# Editing an antibody Fv against RelE

The target was RelE, a plasmid stabilization system protein from Pseudomonadota.

Target sequence: MATGSEEWKVRLTDAAKADLRDIVNWTAEHFGDGQAKTYSGMISSAFRALKAGPSTVGVRFRDDLGDGVFILPIARSGKRGRHLIVFRIAPDRNTDTLQILRILHDAMDLPRYVTFDDETEH

Starting Fv, numbered sequentially along each chain: VH: QVQLVQSGAEVKKPGASVKVSCKASGYTNDLVLFHWVRQAPGQGLEWMGYIEFLDDETKYAQNFQDRVTMTRDTSISTAYMELSRLRSDDTAVYYCARNEDFLLFSYEADYWGQGTTVTVSS VL: DIVMSQSPSSLSASVGDRVTITCKSSQSIYDDRDKKDYLAWYQQKPGKSPKLLIYWASSLESGVPDRFSGSGSGTDFTLTISSLQPEDFATYYCQQDRDRLTFGQGTKLEIK

Predicted starting complex, target first:
Amino acid sequence: MATGSEEWKVRLTDAAKADLRDIVNWTAEHFGDGQAKTYSGMISSAFRALKAGPSTVGVRFRDDLGDGVFILPIARSGKRGRHLIVFRIAPDRNTDTLQILRILHDAMDLPRYVTFDDETEH
Amino acid sequence: QVQLVQSGAEVKKPGASVKVSCKASGYTNDLVLFHWVRQAPGQGLEWMGYIEFLDDETKYAQNFQDRVTMTRDTSISTAYMELSRLRSDDTAVYYCARNEDFLLFSYEADYWGQGTTVTVSS
Amino acid sequence: DIVMSQSPSSLSASVGDRVTITCKSSQSIYDDRDKKDYLAWYQQKPGKSPKLLIYWASSLESGVPDRFSGSGSGTDFTLTISSLQPEDFATYYCQQDRDRLTFGQGTKLEIK
Repeated sequence: MATGSEEWKVRLTDAAKADLRDIVNWTAEHFGDGQAKTYSGMISSAFRALKAGPSTVGVRFRDDLGDGVFILPIARSGKRGRHLIVFRIAPDRNTDTLQILRILHDAMDLPRYVTFDDETEH
Repeated sequence: QVQLVQSGAEVKKPGASVKVSCKASGYTNDLVLFHWVRQAPGQGLEWMGYIEFLDDETKYAQNFQDRVTMTRDTSISTAYMELSRLRSDDTAVYYCARNEDFLLFSYEADYWGQGTTVTVSS
Repeated sequence: DIVMSQSPSSLSASVGDRVTITCKSSQSIYDDRDKKDYLAWYQQKPGKSPKLLIYWASSLESGVPDRFSGSGSGTDFTLTISSLQPEDFATYYCQQDRDRLTFGQGTKLEIK
């Protein structure tokens, strides 16, 4: 039974916002504004899917990256895109909030780039 | 493509509040900022603030900080601006404006609403 | 707050003229990470909403005629109309979006 009370809030850290800006700018520079718009649409679709929470289809638990860390690939249905959304459940502030930690390319050495600092509020 | 349609003109007395809506159609993702900009008769453009559509984070211009509230409803693709404790010098045309999807952290306003005239008179 | 100062406040010119409008910011609006100056130019005709012409100081918005160009960096910026057309009668605003948004006071362009 699905209910409207199960919608999760998706909140980006400053690091994740910077990652997103870098990805979109790089894509626009190398492939043009049209491709950047298409790829940002794919990323936004993934964030919208995450409003269903950590049980969203395609989410993988990755405790090797840190306690409570999950990932969601951008390319979920045969689409191109090598980026991963790295997130956790926000501790103790709100049980219905996912904290987006980073948006990283799958070729990166992921443990080097994942932190648990709560940077979103400053 | 993207179109922003604002609510109709308002006439208010000093001390009242006004809430202006801005509905987006052709919307492609939540990775956007909605700006509110006003223009008093015969005057220039004055930025009031923005709201991040994904996670409802806001930034207000300093001189509106204590009187303005910006909200949004992602289920109907609508942003709202409420200005309280109105005074006669709040008489203006109020615009909503939105950035292009792939330029999330570039704050330029690619799309503008038609404007909402708010008249404050006793 | 970053203050944007436009010059001139108004000007008159004839069709075919080259027109230059300048804009100064009170501090640099260049972003070292993005390698961009966060400066935009808008056109507003009477009774209409503003329209974006130029972003990142020099990038032409889609659908804007190429007689419009932007230049400058750091704190000093220029909008140029290379051959003024009758439809270019409008008020022009510069705007920084490096930190909060601030608009210049506007430049009213009247065609003789």

All structures, and the outcomes judged from their interfaces, were computed rather than measured.

## Candidate 1

After heavy-chain Asn29 to Pro and Leu31 to Phe, the predicted interface was plausibly as stable as before. Leu31 had rested against target Ile43, Ser44 and Phe47, whereas the larger ring reached target Val10, Leu12 and Phe47. Pro29, like the asparagine, only grazed the surface. The pose shifted, trading salt bridges to target Lys9 and Lys17 for others to Lys37 and Arg21, perhaps an even exchange. The starting design remained the baseline.

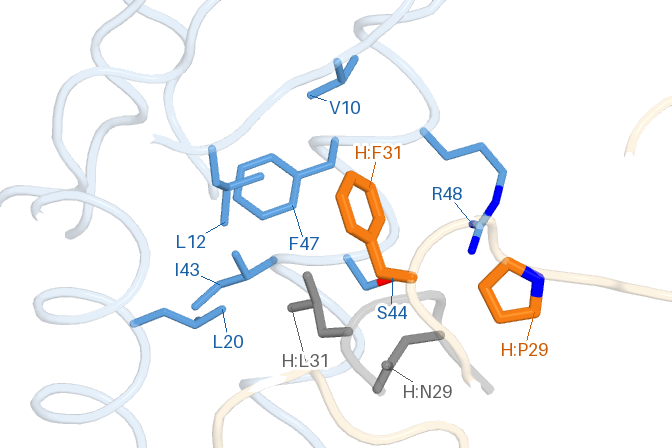
Heavy-chain Asn29 to Pro and Leu31 to Phe, with old side chains gray, new ones orange, and target residues, including Leu12, Ser44 and Phe47, blue. Each close-up shows one of several predicted models, with close polar atoms joined by dashes; a bond that most other predictions lack is treated as absent in the text.

## Candidate 2

My read on heavy-chain Glu57 to Trp was probably no real difference in predicted affinity. The glutamate's salt bridge with target Arg11 gave way to packing against the same arginine, a partner that an indole often suits. Heavy-chain Asp30 also lost its bridge to target Lys51. The edit was not kept.

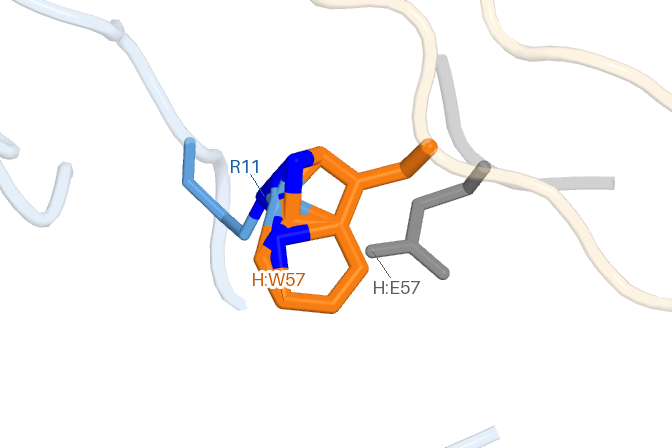
Heavy-chain Glu57 to Trp beside target Arg11.

## Candidate 3

For heavy-chain Tyr27 to Ser, computed affinity improved. The tyrosine had only brushed target Arg48, and the serine made no lasting contact, but neighbouring heavy-chain Thr28 gained a backbone hydrogen bond to that arginine. I suspect that removing the ring let CDR-H1 settle against the helix. The gain came although target Lys51 lost its bridge to heavy-chain Asp30 and now lay near the like-charged heavy-chain Arg72. This became the baseline.

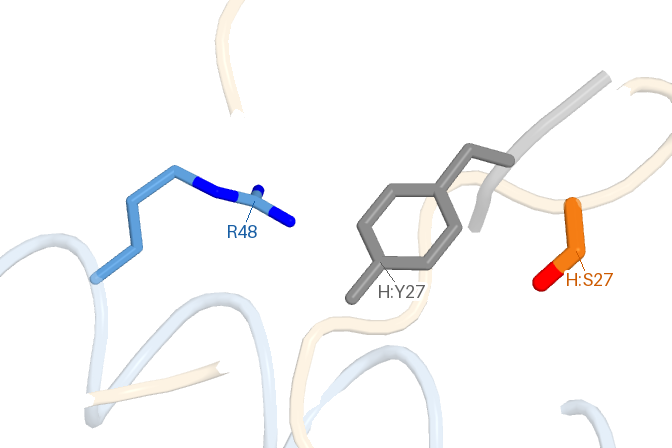
Heavy-chain Tyr27 to Ser with target Arg48.

## Candidate 4

The variant with heavy-chain Asp55 to Met and Phe105 to Trp was predicted to reduce affinity. Where the aspartate had made glancing contacts, Met55 lay against target Leu12 and Lys17 and formed a backbone hydrogen bond with Arg11. Trp105 kept target Leu20 but exchanged Leu12 and Lys17 for Arg21 and Asn25. Salt bridges from heavy-chain Glu52 and Asp56 to target Lys17 and Lys9 disappeared, which may have outweighed the new packing. Neither edit could be blamed alone, and both were dropped.

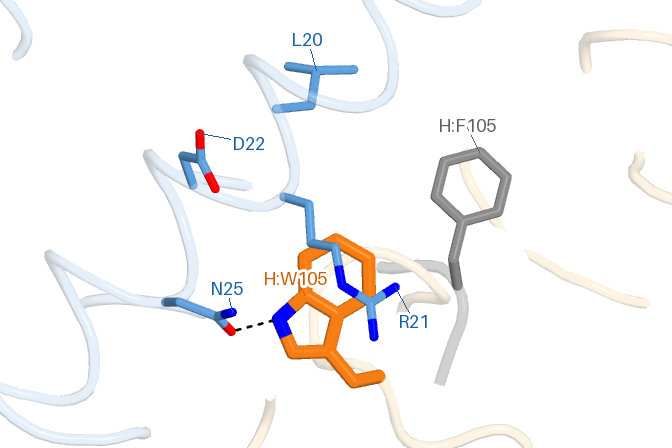
Heavy-chain Phe105 to Trp near target Leu20, Arg21 and Asn25, with the old binder laid onto the new pose.

## Candidate 5

With heavy-chain Leu54 to Val and light-chain Asp34 to Tyr, the modelled interface was plausibly more stable. The valine stayed on target Phe47 and touched Leu12 in place of Val10. Light-chain Asp34 had bridged to target Arg21 while sitting close to the negative Asp22. The tyrosine instead lay against target Arg21 and Asn25 and hydrogen-bonded to Asp22.

Relief of that repulsion is an attractive explanation, though the edits were never separated. Heavy-chain Asp55 also gained a bridge to target Lys17, and heavy-chain Thr74 a hydrogen bond to target Lys51. Both edits entered the baseline.

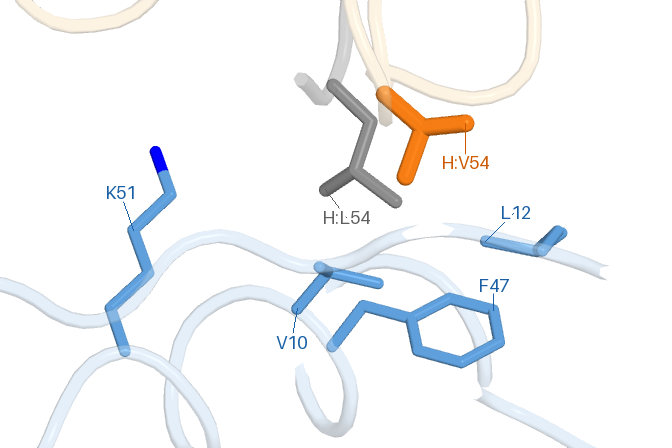
Heavy-chain Leu54 to Val among target Val10, Leu12, Phe47 and Lys51.

## Candidate 6

I read heavy-chain Leu31 to Ile as probably a large loss in predicted affinity. The isoleucine kept target Ser44 and Phe47 but no longer reached Ile43. Since the two side chains are isomers, shape was the likely cause: branching next to the backbone seemed to fit this helix face poorly. Leucine stayed.

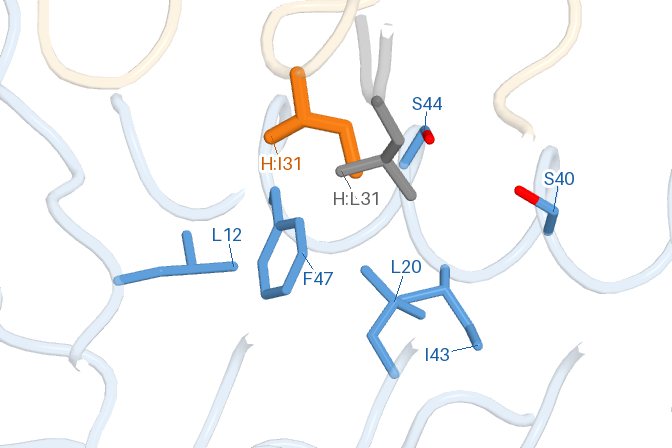
Heavy-chain Leu31 to Ile, with target residues including Ile43, Ser44 and Phe47.

## Candidate 7

For heavy-chain Val54 to Trp with light-chain Arg33 to Lys, expected affinity was essentially unaltered. The valine had touched target Leu12 and Phe47; the tryptophan covered Val10, Phe47 and Lys51 and hydrogen-bonded to the Val10 backbone. However, the pose moved, and light-chain Lys33 lacked the arginine's bridge to target Asp22. Heavy-chain Asp30 let go of target Ser44 and Arg48, and heavy-chain Leu31 of target Ile43. Gains and losses apparently cancelled, and the baseline stood.

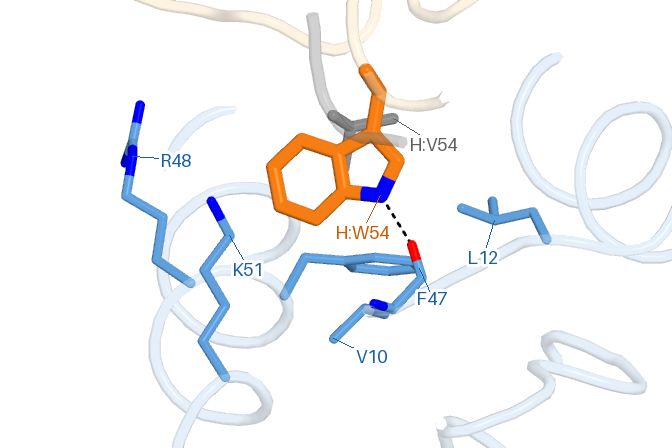
Heavy-chain Val54 to Trp near target Val10, Phe47 and Lys51.

## Candidate 8

On its own, light-chain Arg33 to Lys was affinity-neutral in the modelled complex. The lysine preserved the salt bridge with target Asp22, so either positive side chain seemed adequate. The missing bridge in the previous candidate therefore probably reflected the shifted pose. Arginine was retained.

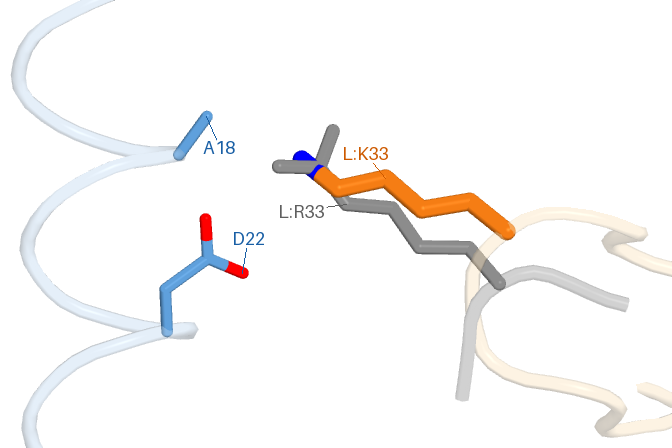
Light-chain Arg33 to Lys with target Ala18 and Asp22.

## Candidate 9

After heavy-chain Leu31 to Ile and Val54 to Tyr, the predicted interface was plausibly far less stable. The Fv could not be placed reliably, so there were no new contacts to interpret. Both original residues had leaned on target Phe47. The isoleucine had already been very costly alone and might account for the result, leaving the tyrosine's role unknown. Neither edit was kept.

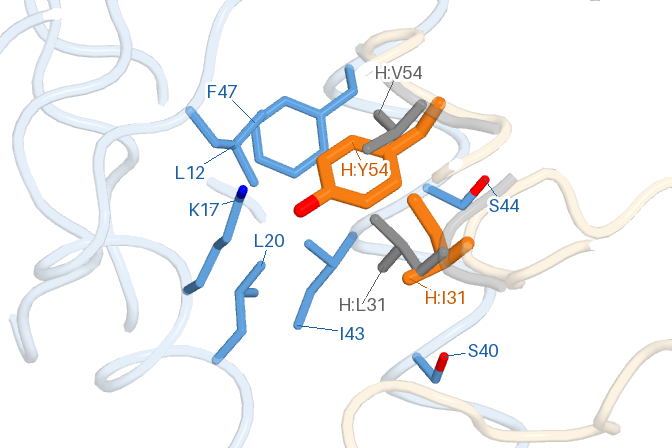
Heavy-chain Leu31 to Ile and Val54 to Tyr, laid onto the earlier design's pose near target Leu12, Ile43 and Phe47.

## Candidate 10

My reading of heavy-chain Asp56 to Leu with Phe102 to Asp was probably a steep fall in computed affinity. Again, no trustworthy pose emerged. In the baseline, Asp56 had no steady partner, while Phe102 lay across target Asp33, Ala36 and Lys37. Replacing that ring with a carboxylate would remove packing and put two acids close together. That made it my main suspect, although it was not tested alone. The baseline was unchanged.

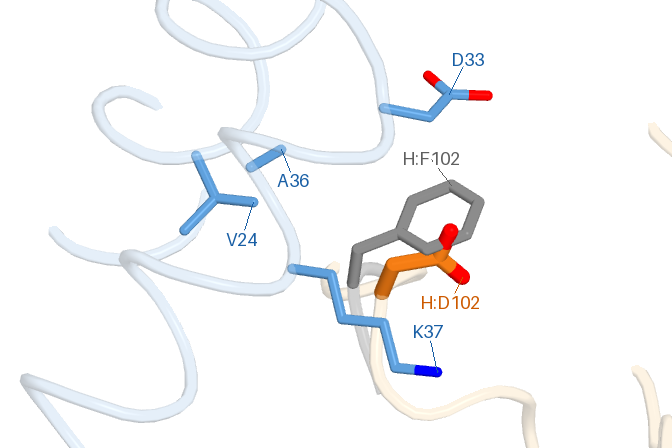
Heavy-chain Phe102 to Asp, laid onto the earlier design's pose near target Asp33, Ala36 and Lys37.

## Candidate 11

For heavy-chain Asn29 to Phe with Phe105 to Val, predicted affinity was severely compromised. Position 29 lost its hydrogen bond to target Ser40 and found no replacement, while position 105 left target Lys17 for Arg21 and Val24. The pose shifted, bringing the light chain onto target Asp33 and breaking CDR-H1 contacts with target Ile43, Ser44 and Arg48. Loosening that loop probably mattered, and both edits were discarded.

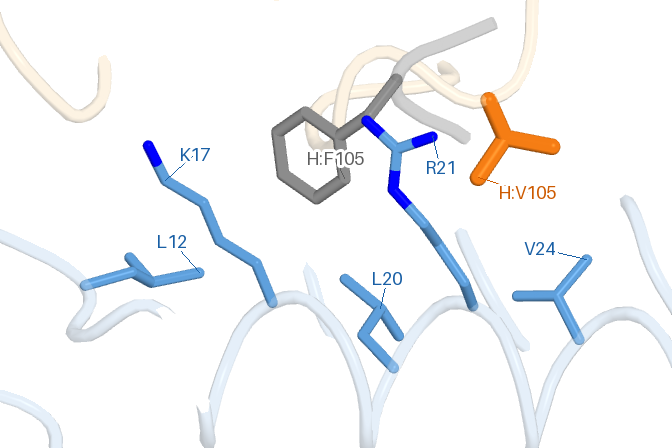
Heavy-chain Phe105 to Val near target Lys17, Leu20, Arg21 and Val24.

## Candidate 12

Following heavy-chain Glu52 to Phe and Glu57 to Asp, the computed interface was plausibly more stable. Both glutamates had bridged to target Lys17, as had heavy-chain Asp55. Now Asp57 kept its bridge while Phe52 packed against the lysine, and contact with target Leu12 passed from heavy-chain Val54 to Asp55. Perhaps the lysine already had enough acidic partners and gained more from a ring along its aliphatic stem. The edits were tested only together, and both joined the baseline.

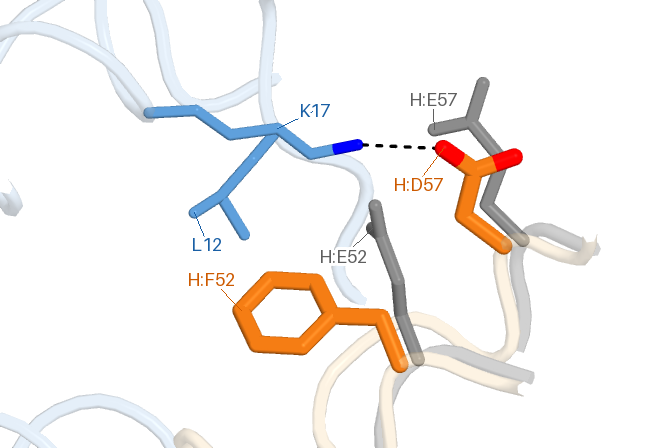
Heavy-chain Glu52 to Phe and Glu57 to Asp with target Leu12 and Lys17.

## Candidate 13

The variant with heavy-chain Asn29 to Phe and Phe105 to Ile was modelled as affinity-reducing. This time Phe29 lay against target Ser40, Gly41 and Ser44, but without the asparagine's hydrogen bond. Position 105 went from target Lys17, Leu20 and Arg21 to Arg21 and Asn25. Elsewhere, heavy-chain Phe102 exchanged target Asp33 for Arg21, and heavy-chain Leu31 lost target Leu20. The new packing apparently did not repay these losses, and neither edit was kept.

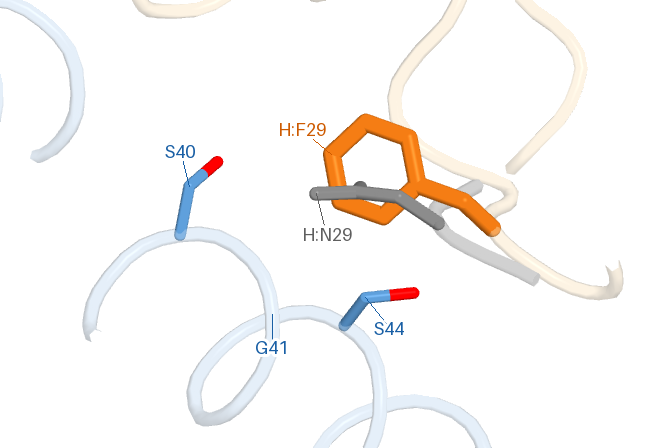
Heavy-chain Asn29 to Phe beside target Ser40, Gly41 and Ser44.

## Candidate 14

I took heavy-chain Thr28 to Asn as probably making no real difference to predicted affinity. Both residues formed the backbone hydrogen bond with target Arg48, a contact that seemed indifferent to this swap of small polar side chains. Threonine stayed.

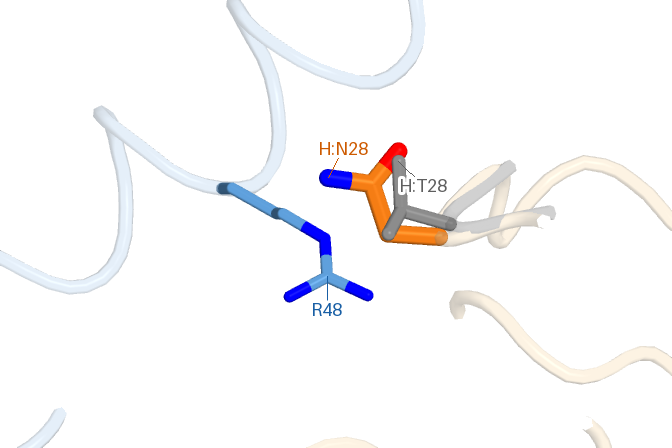
Heavy-chain Thr28 to Asn with target Arg48.

## Candidate 15

For light-chain Arg98 to Tyr, modelled affinity was about unaltered. Neither side chain at this CDR-L3 position engaged the target consistently. Heavy-chain Glu100 lost its salt bridge with target Lys37 at no evident cost, and the edit was not adopted.

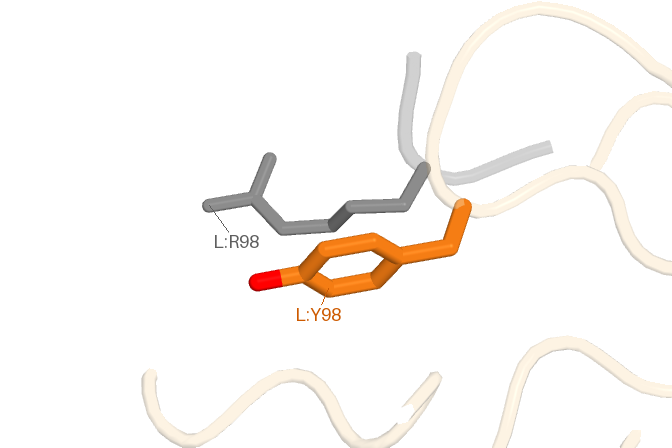
Light-chain Arg98 to Tyr, with no target residue close enough to be drawn.

## Candidate 16

Heavy-chain Phe105 to Ile alone was predicted to be affinity-neutral. The isoleucine gave up target Lys17 and Leu20, but touched Arg21 and Asn25 and made a backbone hydrogen bond with Arg21. Heavy-chain Asp55 and Asp56 picked up target Arg11, while light-chain Tyr38 lost its hydrogen bond to target Arg21. The baseline stood. By comparison, the loss in candidate 13 pointed to heavy-chain Asn29 to Phe, either by itself or in combination with the isoleucine.

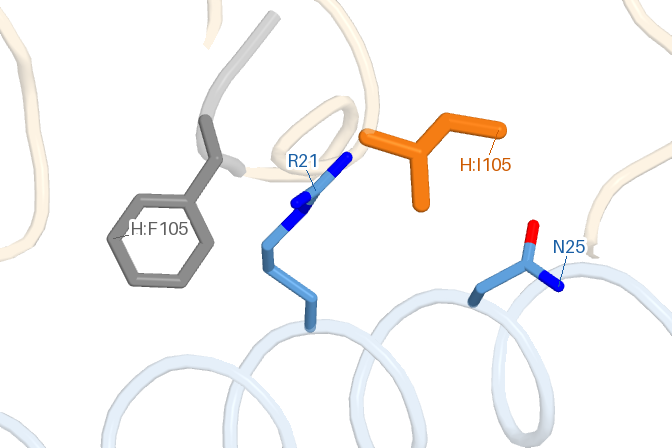
Heavy-chain Phe105 to Ile near target Arg21 and Asn25, with the old binder laid onto the new pose.

## The final design

Candidate 12 was the best overall, with predicted binding far better than the start. It carried heavy-chain Tyr27 to Ser, Glu52 to Phe, Leu54 to Val and Glu57 to Asp, plus light-chain Asp34 to Tyr.

Final sequence: VH: QVQLVQSGAEVKKPGASVKVSCKASGSTNDLVLFHWVRQAPGQGLEWMGYIFFVDDDTKYAQNFQDRVTMTRDTSISTAYMELSRLRSDDTAVYYCARNEDFLLFSYEADYWGQGTTVTVSS VL: DIVMSQSPSSLSASVGDRVTITCKSSQSIYDDRYKKDYLAWYQQKPGKSPKLLIYWASSLESGVPDRFSGSGSGTDFTLTISSLQPEDFATYYCQQDRDRLTFGQGTKLEIK

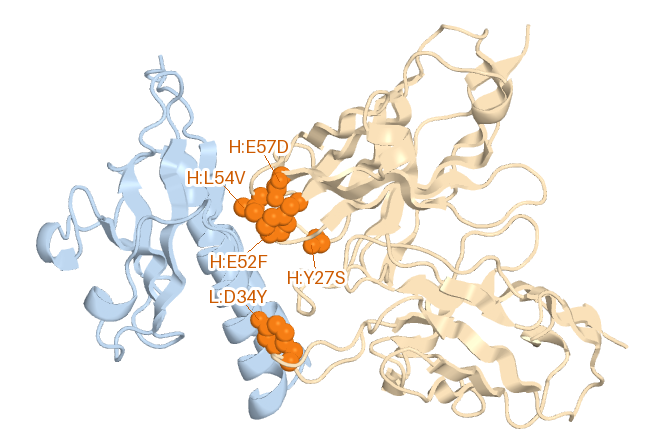
The whole final complex, with the target pale blue, the binder pale orange and side chains that differ from the start as orange spheres.

## What RelE asked of a binder

The predictions favored a close fit between CDR-H1 and the target helix running from Ser40 to Arg48. On the heavy chain, that meant leucine at 31, a hydrogen-bonding asparagine at 29, aspartate at 30 for target Arg48, and serine over tyrosine at 27. Heavy-chain Phe102, Leu104 and Phe105 supplied further hydrophobic packing, with isoleucine tolerated at 105, and valine at 54 sufficed against target Phe47.

Around the target's charges, the favored designs mixed aromatic packing with salt bridges. Heavy-chain Phe52, Asp55 and Asp57 surrounded target Lys17, while light-chain Tyr34 and a positive residue at 33 served target Arg21 and Asp22.

The predictions argued most clearly against isoleucine at heavy-chain 31. From paired edits only, they also discouraged heavy-chain Phe29, Asp102, Val105, and Met55 with Trp105. Larger rings that shifted the pose brought no predicted gain, so the better prospect was to add contacts while leaving CDR-H1 seated.